# Notebook: a 74-residue minibinder against 3-isopropylmalate dehydratase small subunit

The target was the small subunit of bacterial 3-isopropylmalate dehydratase, an enzyme of leucine biosynthesis. Every structure and every binding outcome here was computed; nothing was measured.

Target sequence: MDTPTHTGPDTGPHTRPERKAPGRIWRFGDNVDTDAMAPATQMKGGIEQIARHCLAGLRPEFPATVRPGDLVVGGRHFGVGSSREQAPQALRHLGVAAVIAPSFAGLFYRNALNLGLPALVCADTDKLIDGEHATLDLENAAVVLPDGSRVPCEPIPAFLLDMLRAGGLIQHLKRRLAQQRA

Starting binder: MKIELSDEEIEEIFEEVEKLESGDPLSIINKVYEKLEEKFGVFSDNPTSDSEKEFYKLWRLLEKIMLKYLEKKE

In the predicted complex, the binder laid its second and third helices, and the loop between them, against the target. Helix 2 placed P25 and I29 on the target's I170, with I29 also on L169, while E37 formed a salt bridge with the target's R110. In the loop, N46 met S103 and V121, and P47 met Y109. Helix 3 supplied most of the surface: W59 lay across R110, L113, N114, F159, L160 and M163, and M66, L67 and L70 covered L173 and L177. Charged residues framed this greasy strip, with E63 bridging to R176 and E74 to R181.

## 1. Position 45

The mutation was D to N at position 45, in the loop. Predicted affinity was essentially unchanged, and the parent sequence stayed as it was. D45 had only grazed the target's H77, F104, A105 and G106; N45 sat more firmly on A105 and G106. Removing the charge probably mattered little because D45 had no charged partner there.

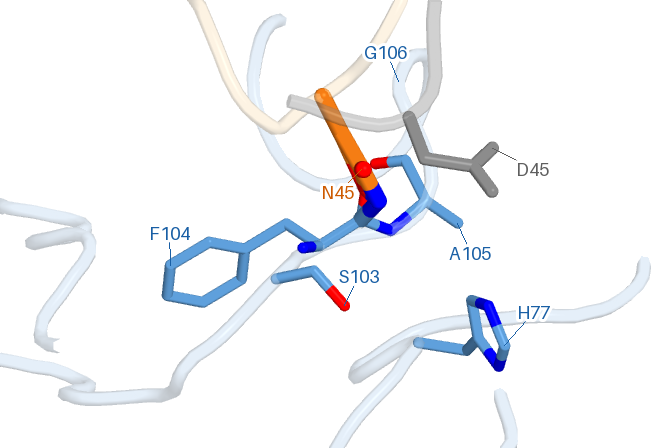
Close-up of D to N at position 45, with the old side chain gray, the new one orange and the target's H77, S103, F104, A105 and G106 blue. The close-ups each come from a single predicted structure, whose polar contacts are dashed; the discussion ignores those that don't recur across predictions.

## 2. Positions 29, 30 and 37

This mutant combined I to L at position 29, N to L at position 30 and E to R at position 37, all on helix 2. Its predicted affinity decreased sharply, so it was set aside. I29 had covered the target's L169 and I170, N30 had lightly touched E85, R110 and N111, and E37 had paired with R110. The mutant's predicted pose was too uncertain to read new contacts from. Arginine at 37 would put like charge where a salt bridge had been, a plausible cause, but the three mutations were never separated.

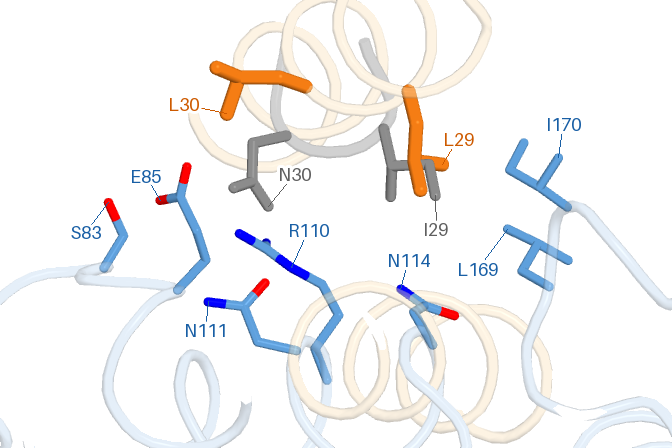
N to L at position 30 and I to L at position 29, laid onto the earlier design's pose, near the target's S83, E85, R110, N111, N114, L169 and I170.

## 3. Positions 52, 71 and 74

Three helix 3 and tail glutamates changed: E to L at position 52, E to I at position 71 and E to Q at position 74. Predicted affinity increased, and this mutant became the parent sequence. E52 had held no steady contact, whereas L52 settled on the target's Y109 and E154. I71 kept the contact with L177, and Q74 gave up the salt bridge with R181 for a light touch on L177. Elsewhere, Y56 gained a side-chain hydrogen bond to the backbone of P155. The new nonpolar contact at 52 may have outweighed the lost salt bridge, though the mutations were tested only together.

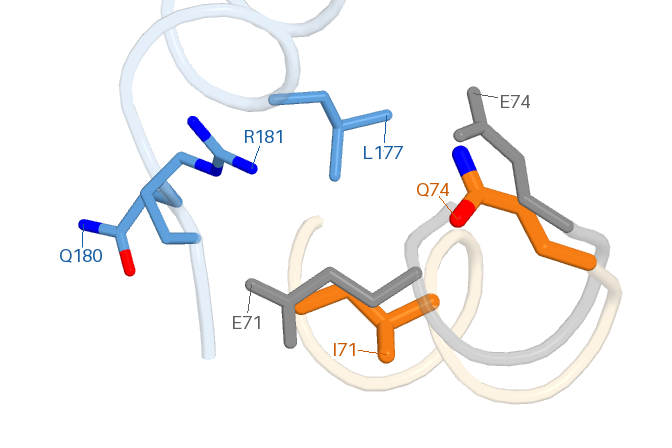
E to I at position 71 and E to Q at position 74, beside the target's L177, Q180 and R181.

## 4. Positions 43, 44, 47 and 52

Here F became Q at position 43, S became L at 44, P became F at 47 and L became F at 52. Predicted affinity decreased, and the parent sequence was kept. F47 touched more of the target than P47 had, adding A105 and G106 to F104 and Y109 along with a backbone hydrogen bond to F104. F52 held the same Y109 and E154 as L52. Q43 lost a faint touch on R110, and L44 changed nothing visible. The losses lay elsewhere: Y33's hydrogen bond to N114, and the contacts of M66 and L67 with L173. The added bulk may have disturbed the helices' fit.

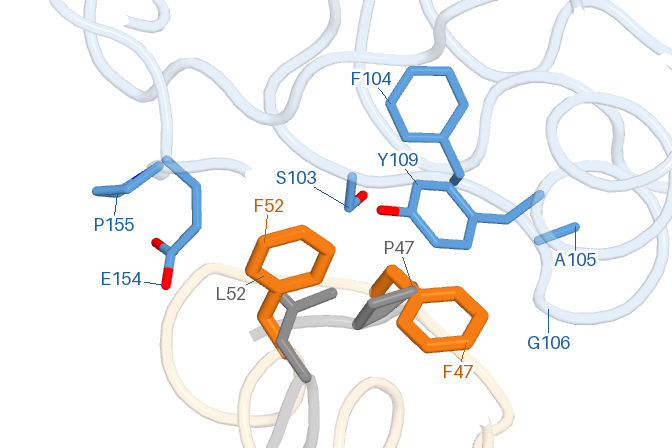
P to F at position 47 and L to F at position 52, with the target's S103, F104, A105, G106, Y109, E154 and P155.

## 5. Positions 26, 43 and 47

The mutations were L to F at position 26, F to W at position 43 and P to Y at position 47. Predicted affinity barely moved, and the parent sequence remained. F26 kept E85 and added the target's N114 and L115. Y47 gained a backbone hydrogen bond to F104 and touched G106, Y109 and R110, while W43 lost the faint contact with R110. Against these gains, Y33 and W59 both lost hydrogen bonds to N114, so the extra aromatic surface was probably offset by lost polar contacts.

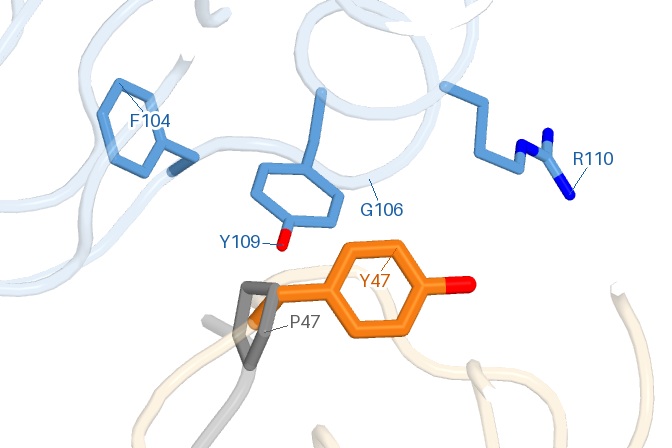
P to Y at position 47, near the target's F104, G106, Y109 and R110.

## 6. Position 47

A single mutation, P to V at position 47, was tried. Predicted affinity increased, and V47 entered the parent sequence. Like P47, V47 rested on the target's F104 and Y109, and it added a backbone hydrogen bond to F104. T48 now reached S103, but E37's salt bridge with R110 and W59's hydrogen bond to N114 were gone. The same backbone bond had formed with F and Y at 47, so it cannot be the whole answer; valine's smaller size may have suited the loop better.

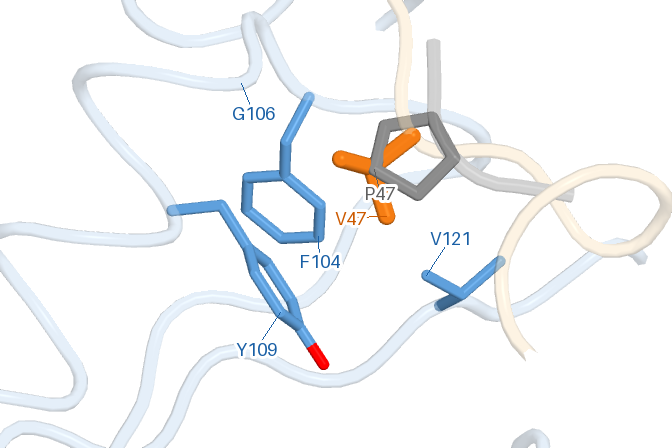
P to V at position 47, with the target's F104, G106, Y109 and V121.

## 7. Positions 26, 56, 59 and 60

This mutant carried L to F at position 26, Y to F at 56, W to M at 59 and R to K at 60. Predicted affinity increased, and all four mutations were carried forward. F26 made firm contact with the target's L115 and I170, where L26 had only brushed I170. F56 kept P157 and L160 but lost the hydrogen bond to P155's backbone. M59 covered just F159 and L160, far less than W59 had. K60 stayed on F159, with its positive charge near that of R176. The contact list, shorter at 56 and 59, does not explain the gain, and no single mutation can be credited.

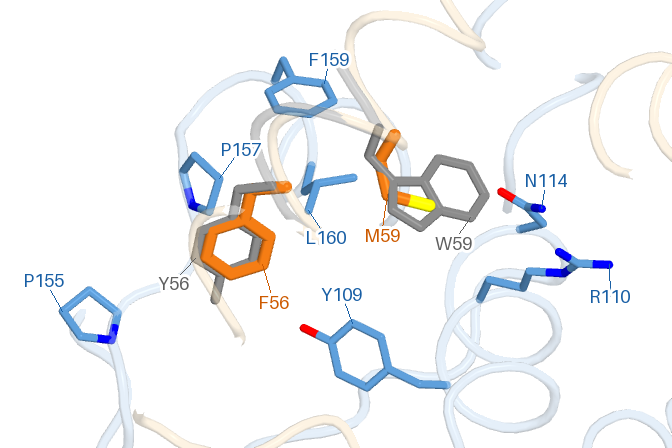
W to M at position 59 and Y to F at position 56, with the target's Y109, R110, N114, P155, P157, F159 and L160.

## 8. Positions 33, 52, 63 and 66

Y to E at position 33, L to R at 52, E to S at 63 and M to V at 66 were combined. Predicted affinity held level, and the parent sequence was unchanged. E33 formed a salt bridge with the target's R110 and kept the hydrogen bond to N114. R52 bridged to E154 and bonded to P155's backbone, but left Y109. S63 surrendered both the salt bridge with R176 and the hydrogen bond to H172; V66 still covered L173. Charge pairs won at two positions may simply have paid for the one lost at 63.

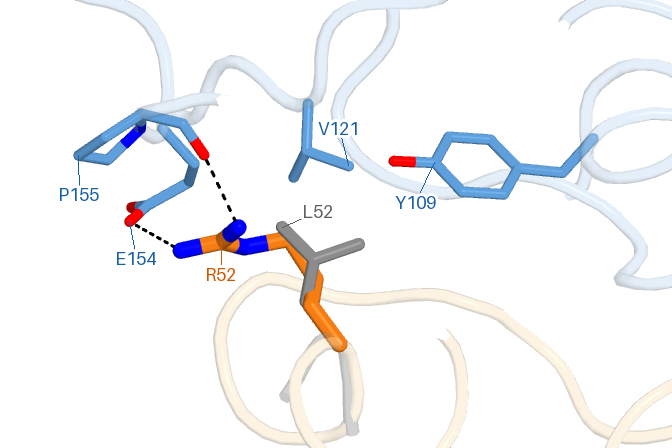
L to R at position 52, beside the target's Y109, V121, E154 and P155.

## 9. Positions 43, 52 and 70

The mutations were F to T at position 43, L to K at position 52 and L to S at position 70. Predicted affinity decreased, and the parent sequence stood. K52 paired with the target's E154 but lost Y109 and V121. S70 kept L177 and lost L173, and T43 lost a slight touch on G106. Y33 also let go of N114. Trading greasy contact for polar side chains at 52 and 70 probably cost more than one salt bridge returned, though the mutations' shares are unknown.

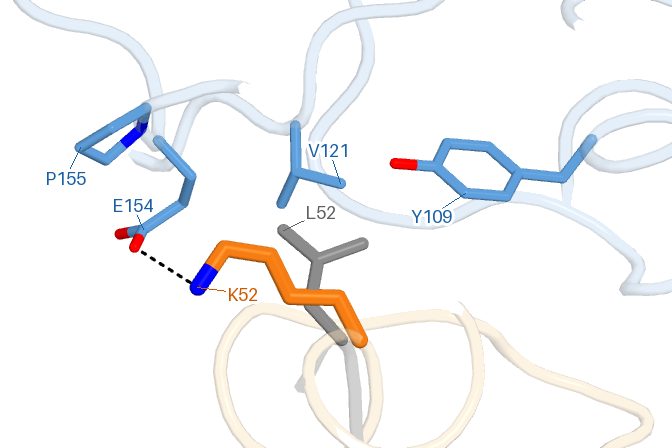
L to K at position 52, beside the target's Y109, V121, E154 and P155.

## 10. Positions 26, 33 and 70

F to L at position 26, Y to R at position 33 and L to D at position 70 were made together. Predicted affinity decreased, and none was kept. Y33 had lain against the target's R110 and N114, with a hydrogen bond to N114; R33 lost N114 and brought positive charge up to R110. D70 lost L173, and L26 lost L115. The like charges at 33 offer a likely reason, but the weakened contact at 70 could have contributed.

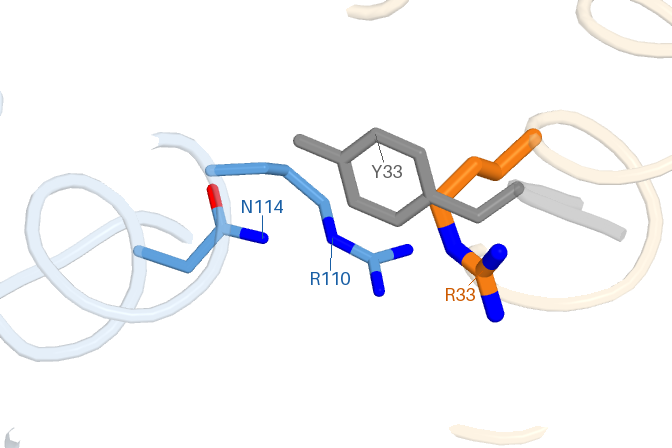
Y to R at position 33, with the target's R110 and N114.

## 11. Positions 46, 56 and 62

This mutant had N to L at position 46, F to V at position 56 and L to I at position 62. Predicted affinity decreased, and the parent sequence was retained. L46 still touched the target's H77 but could not keep N46's hydrogen bond to it. V56 held P157 and L160 and added F159, while I62 grazed L169 just as L62 had. L52 lost V121. The missing hydrogen bond is one possible cause; the contacts do not settle it.

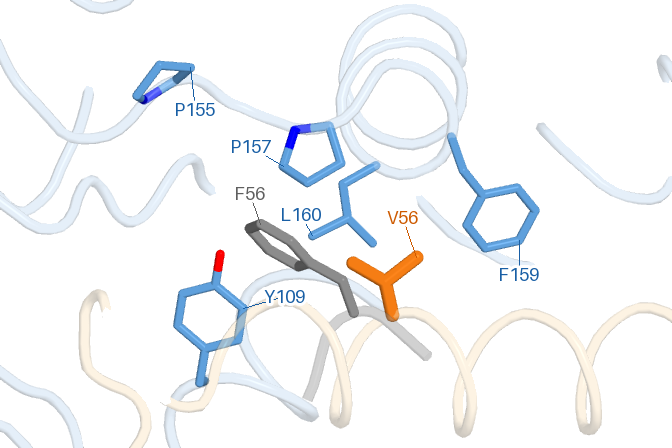
F to V at position 56, with the target's Y109, P155, P157, F159 and L160.

## 12. Position 29

Only I to T at position 29 was changed. Predicted affinity stayed about the same, and I29 remained in the parent sequence. T29 kept contact with the target's L169 but lost I170. Threonine is smaller and more polar, yet neighboring greasy side chains may have covered for the loss.

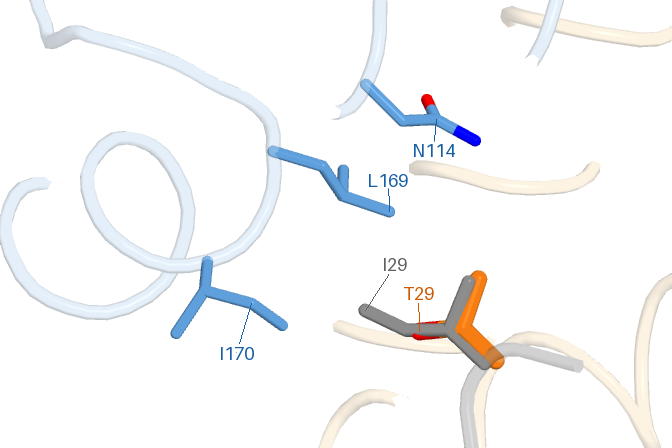
I to T at position 29, near the target's N114, L169 and I170.

## 13. Positions 25, 26 and 66

P to R at position 25, F to M at position 26 and M to I at position 66 were tested together. Predicted affinity showed no clear change, and the parent sequence was kept. R25 only skimmed the target's I170, K174 and L177, where P25 had sat squarely on I170. M26 kept I170 but lost L115, and I66 held L173 as M66 had. I29 gained L173 just as L70 lost it, so small gains and losses probably canceled.

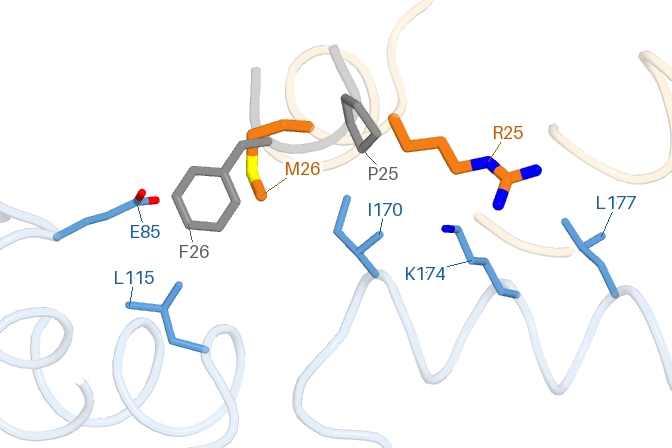
F to M at position 26 and P to R at position 25, with the target's E85, L115, I170, K174 and L177.

## 14. Positions 26, 45, 56 and 74

The set was F to L at position 26, D to E at 45, F to W at 56 and Q to F at 74. Predicted affinity was flat, and the parent sequence did not change. W56 gained a hydrogen bond to the target's Y109 and spread over Y109, P155, P157 and L160. F74 made a backbone hydrogen bond to R181. In return, E45 lost its backbone hydrogen bond with G106, and L26 merely brushed I170. The larger aromatic surface at 56 may have been offset by those losses.

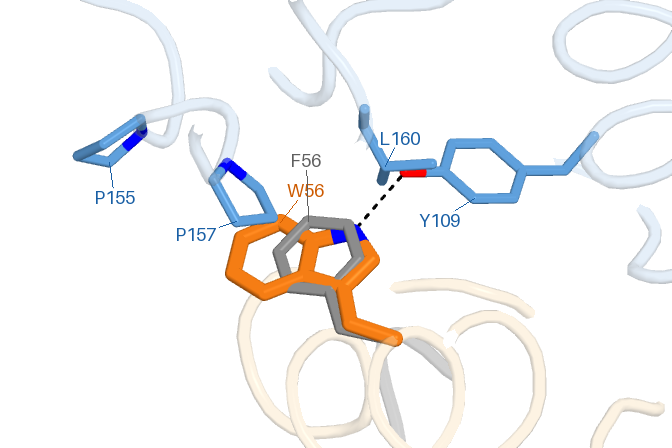
F to W at position 56, with the target's Y109, P155, P157 and L160.

## 15. Positions 46, 60 and 74

N to V at position 46, K to R at position 60 and Q to E at position 74 were combined. Predicted affinity was much as before, and the parent sequence stayed. V46 touched the target's H77 without N46's hydrogen bond. R60 behaved like K60, resting on F159 with its charge near R176. E74 formed no salt bridge with R181 and only skimmed L177. Keeping the same charge at 60 probably explains why nothing shifted there.

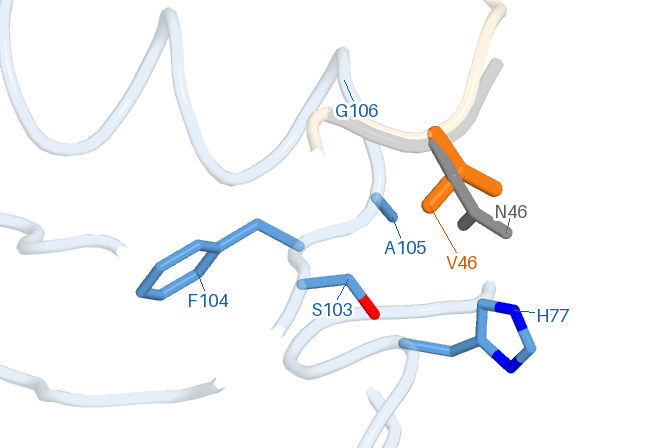
N to V at position 46, with the target's H77, S103, F104, A105 and G106.

## 16. Position 67

L to F at position 67 was tried alone. Predicted affinity did not shift appreciably, and L67 was kept. L67 had leaned on the target's R176; F67 spread over L173, R176, L177 and Q180. Meanwhile, Y33 lost its contact with N114 and I71 its contact with Q180. The bigger ring probably gained locally what was lost nearby.

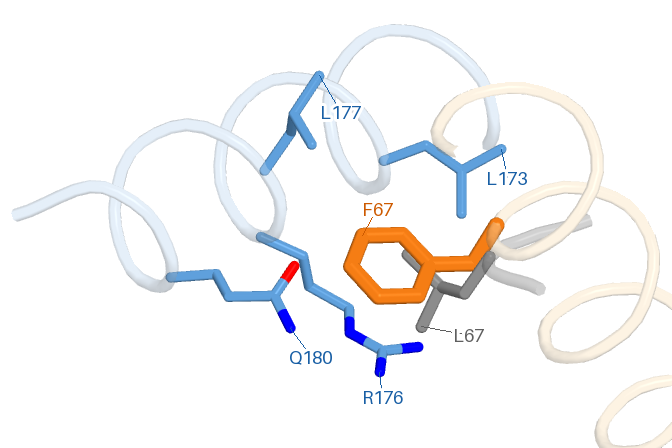
L to F at position 67, with the target's L173, R176, L177 and Q180.

## 17. Positions 25, 45 and 71

P to L at position 25, D to N at position 45 and I to E at position 71 were made together. Predicted affinity increased, and all three joined the parent sequence. L25 covered the target's I170 as P25 had, and N45 kept the backbone hydrogen bond with G106. E71 only skimmed L177 and Q180, where I71 had rested on Q180. Y33 gained L169 and F43 gained R110, while N46 lost its packing against H77. These modest shifts do not explain the gain, and the three mutations were not separated.

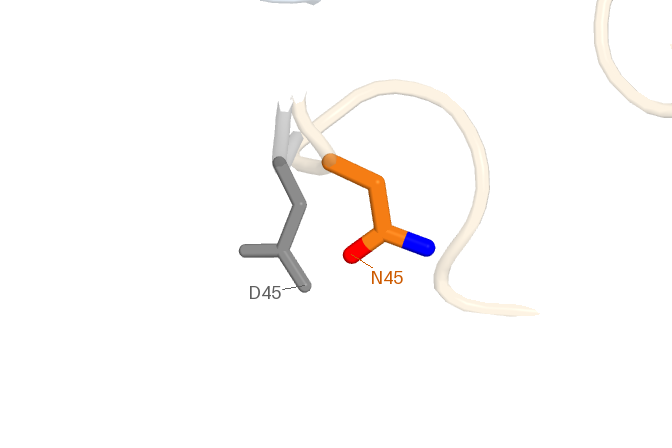
D to N at position 45, where no target residue is close enough to be drawn.

## The final design

Mutant 17 was the overall best, with predicted affinity far above the starting design's and a confident predicted interface.

Final binder: MKIELSDEEIEEIFEEVEKLESGDLFSIINKVYEKLEEKFGVFSNNVTSDSLKEFFKLMKLLEKIMLKYLEKKQ

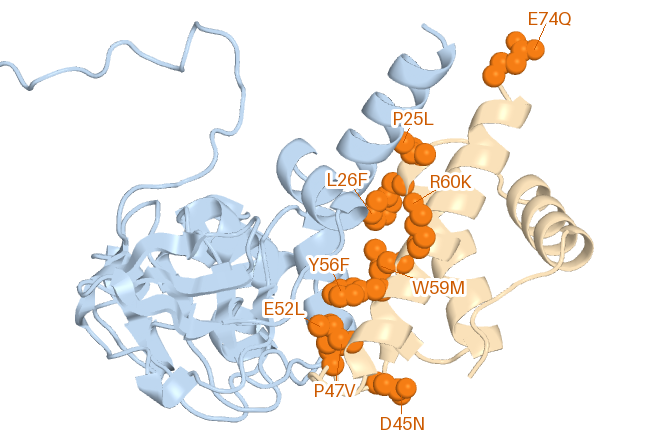
The whole final complex, target pale blue and binder pale orange, with side chains that differ from the start shown as orange spheres.

## What this target wants from a binder

The predictions favor a greasy strip along binder helices 2 and 3. Positions 25, 26 and 29 face the target's L169 and I170, and nonpolar side chains serve there, although T at 29 cost little. At 56 and 59, F and M suit P157, F159 and L160. Positions 66, 67 and 70 cover L173 and L177; 66 and 67 accepted other nonpolar residues, while both polar replacements at 70 came in mutants that fared worse.

In the loop, a compact V at 47 is the clearest single gain, beside F104 and Y109. L at 52 is favored against Y109, V121 and E154; R held level in company, while F and K appeared in weaker mutants. N at 46 can hydrogen-bond to H77, though losing that bond was not always costly.

Charge is best matched to the target's positive residues. E63 pairs with R176 and H172, and Y or E at 33 suits R110 better than R appears to. The predictions advise against adding positive charge near R110, and against crowding the loop with large aromatics in the hope that more contact means tighter binding. Position 71 remains open: I and E each arrived in an improved mutant.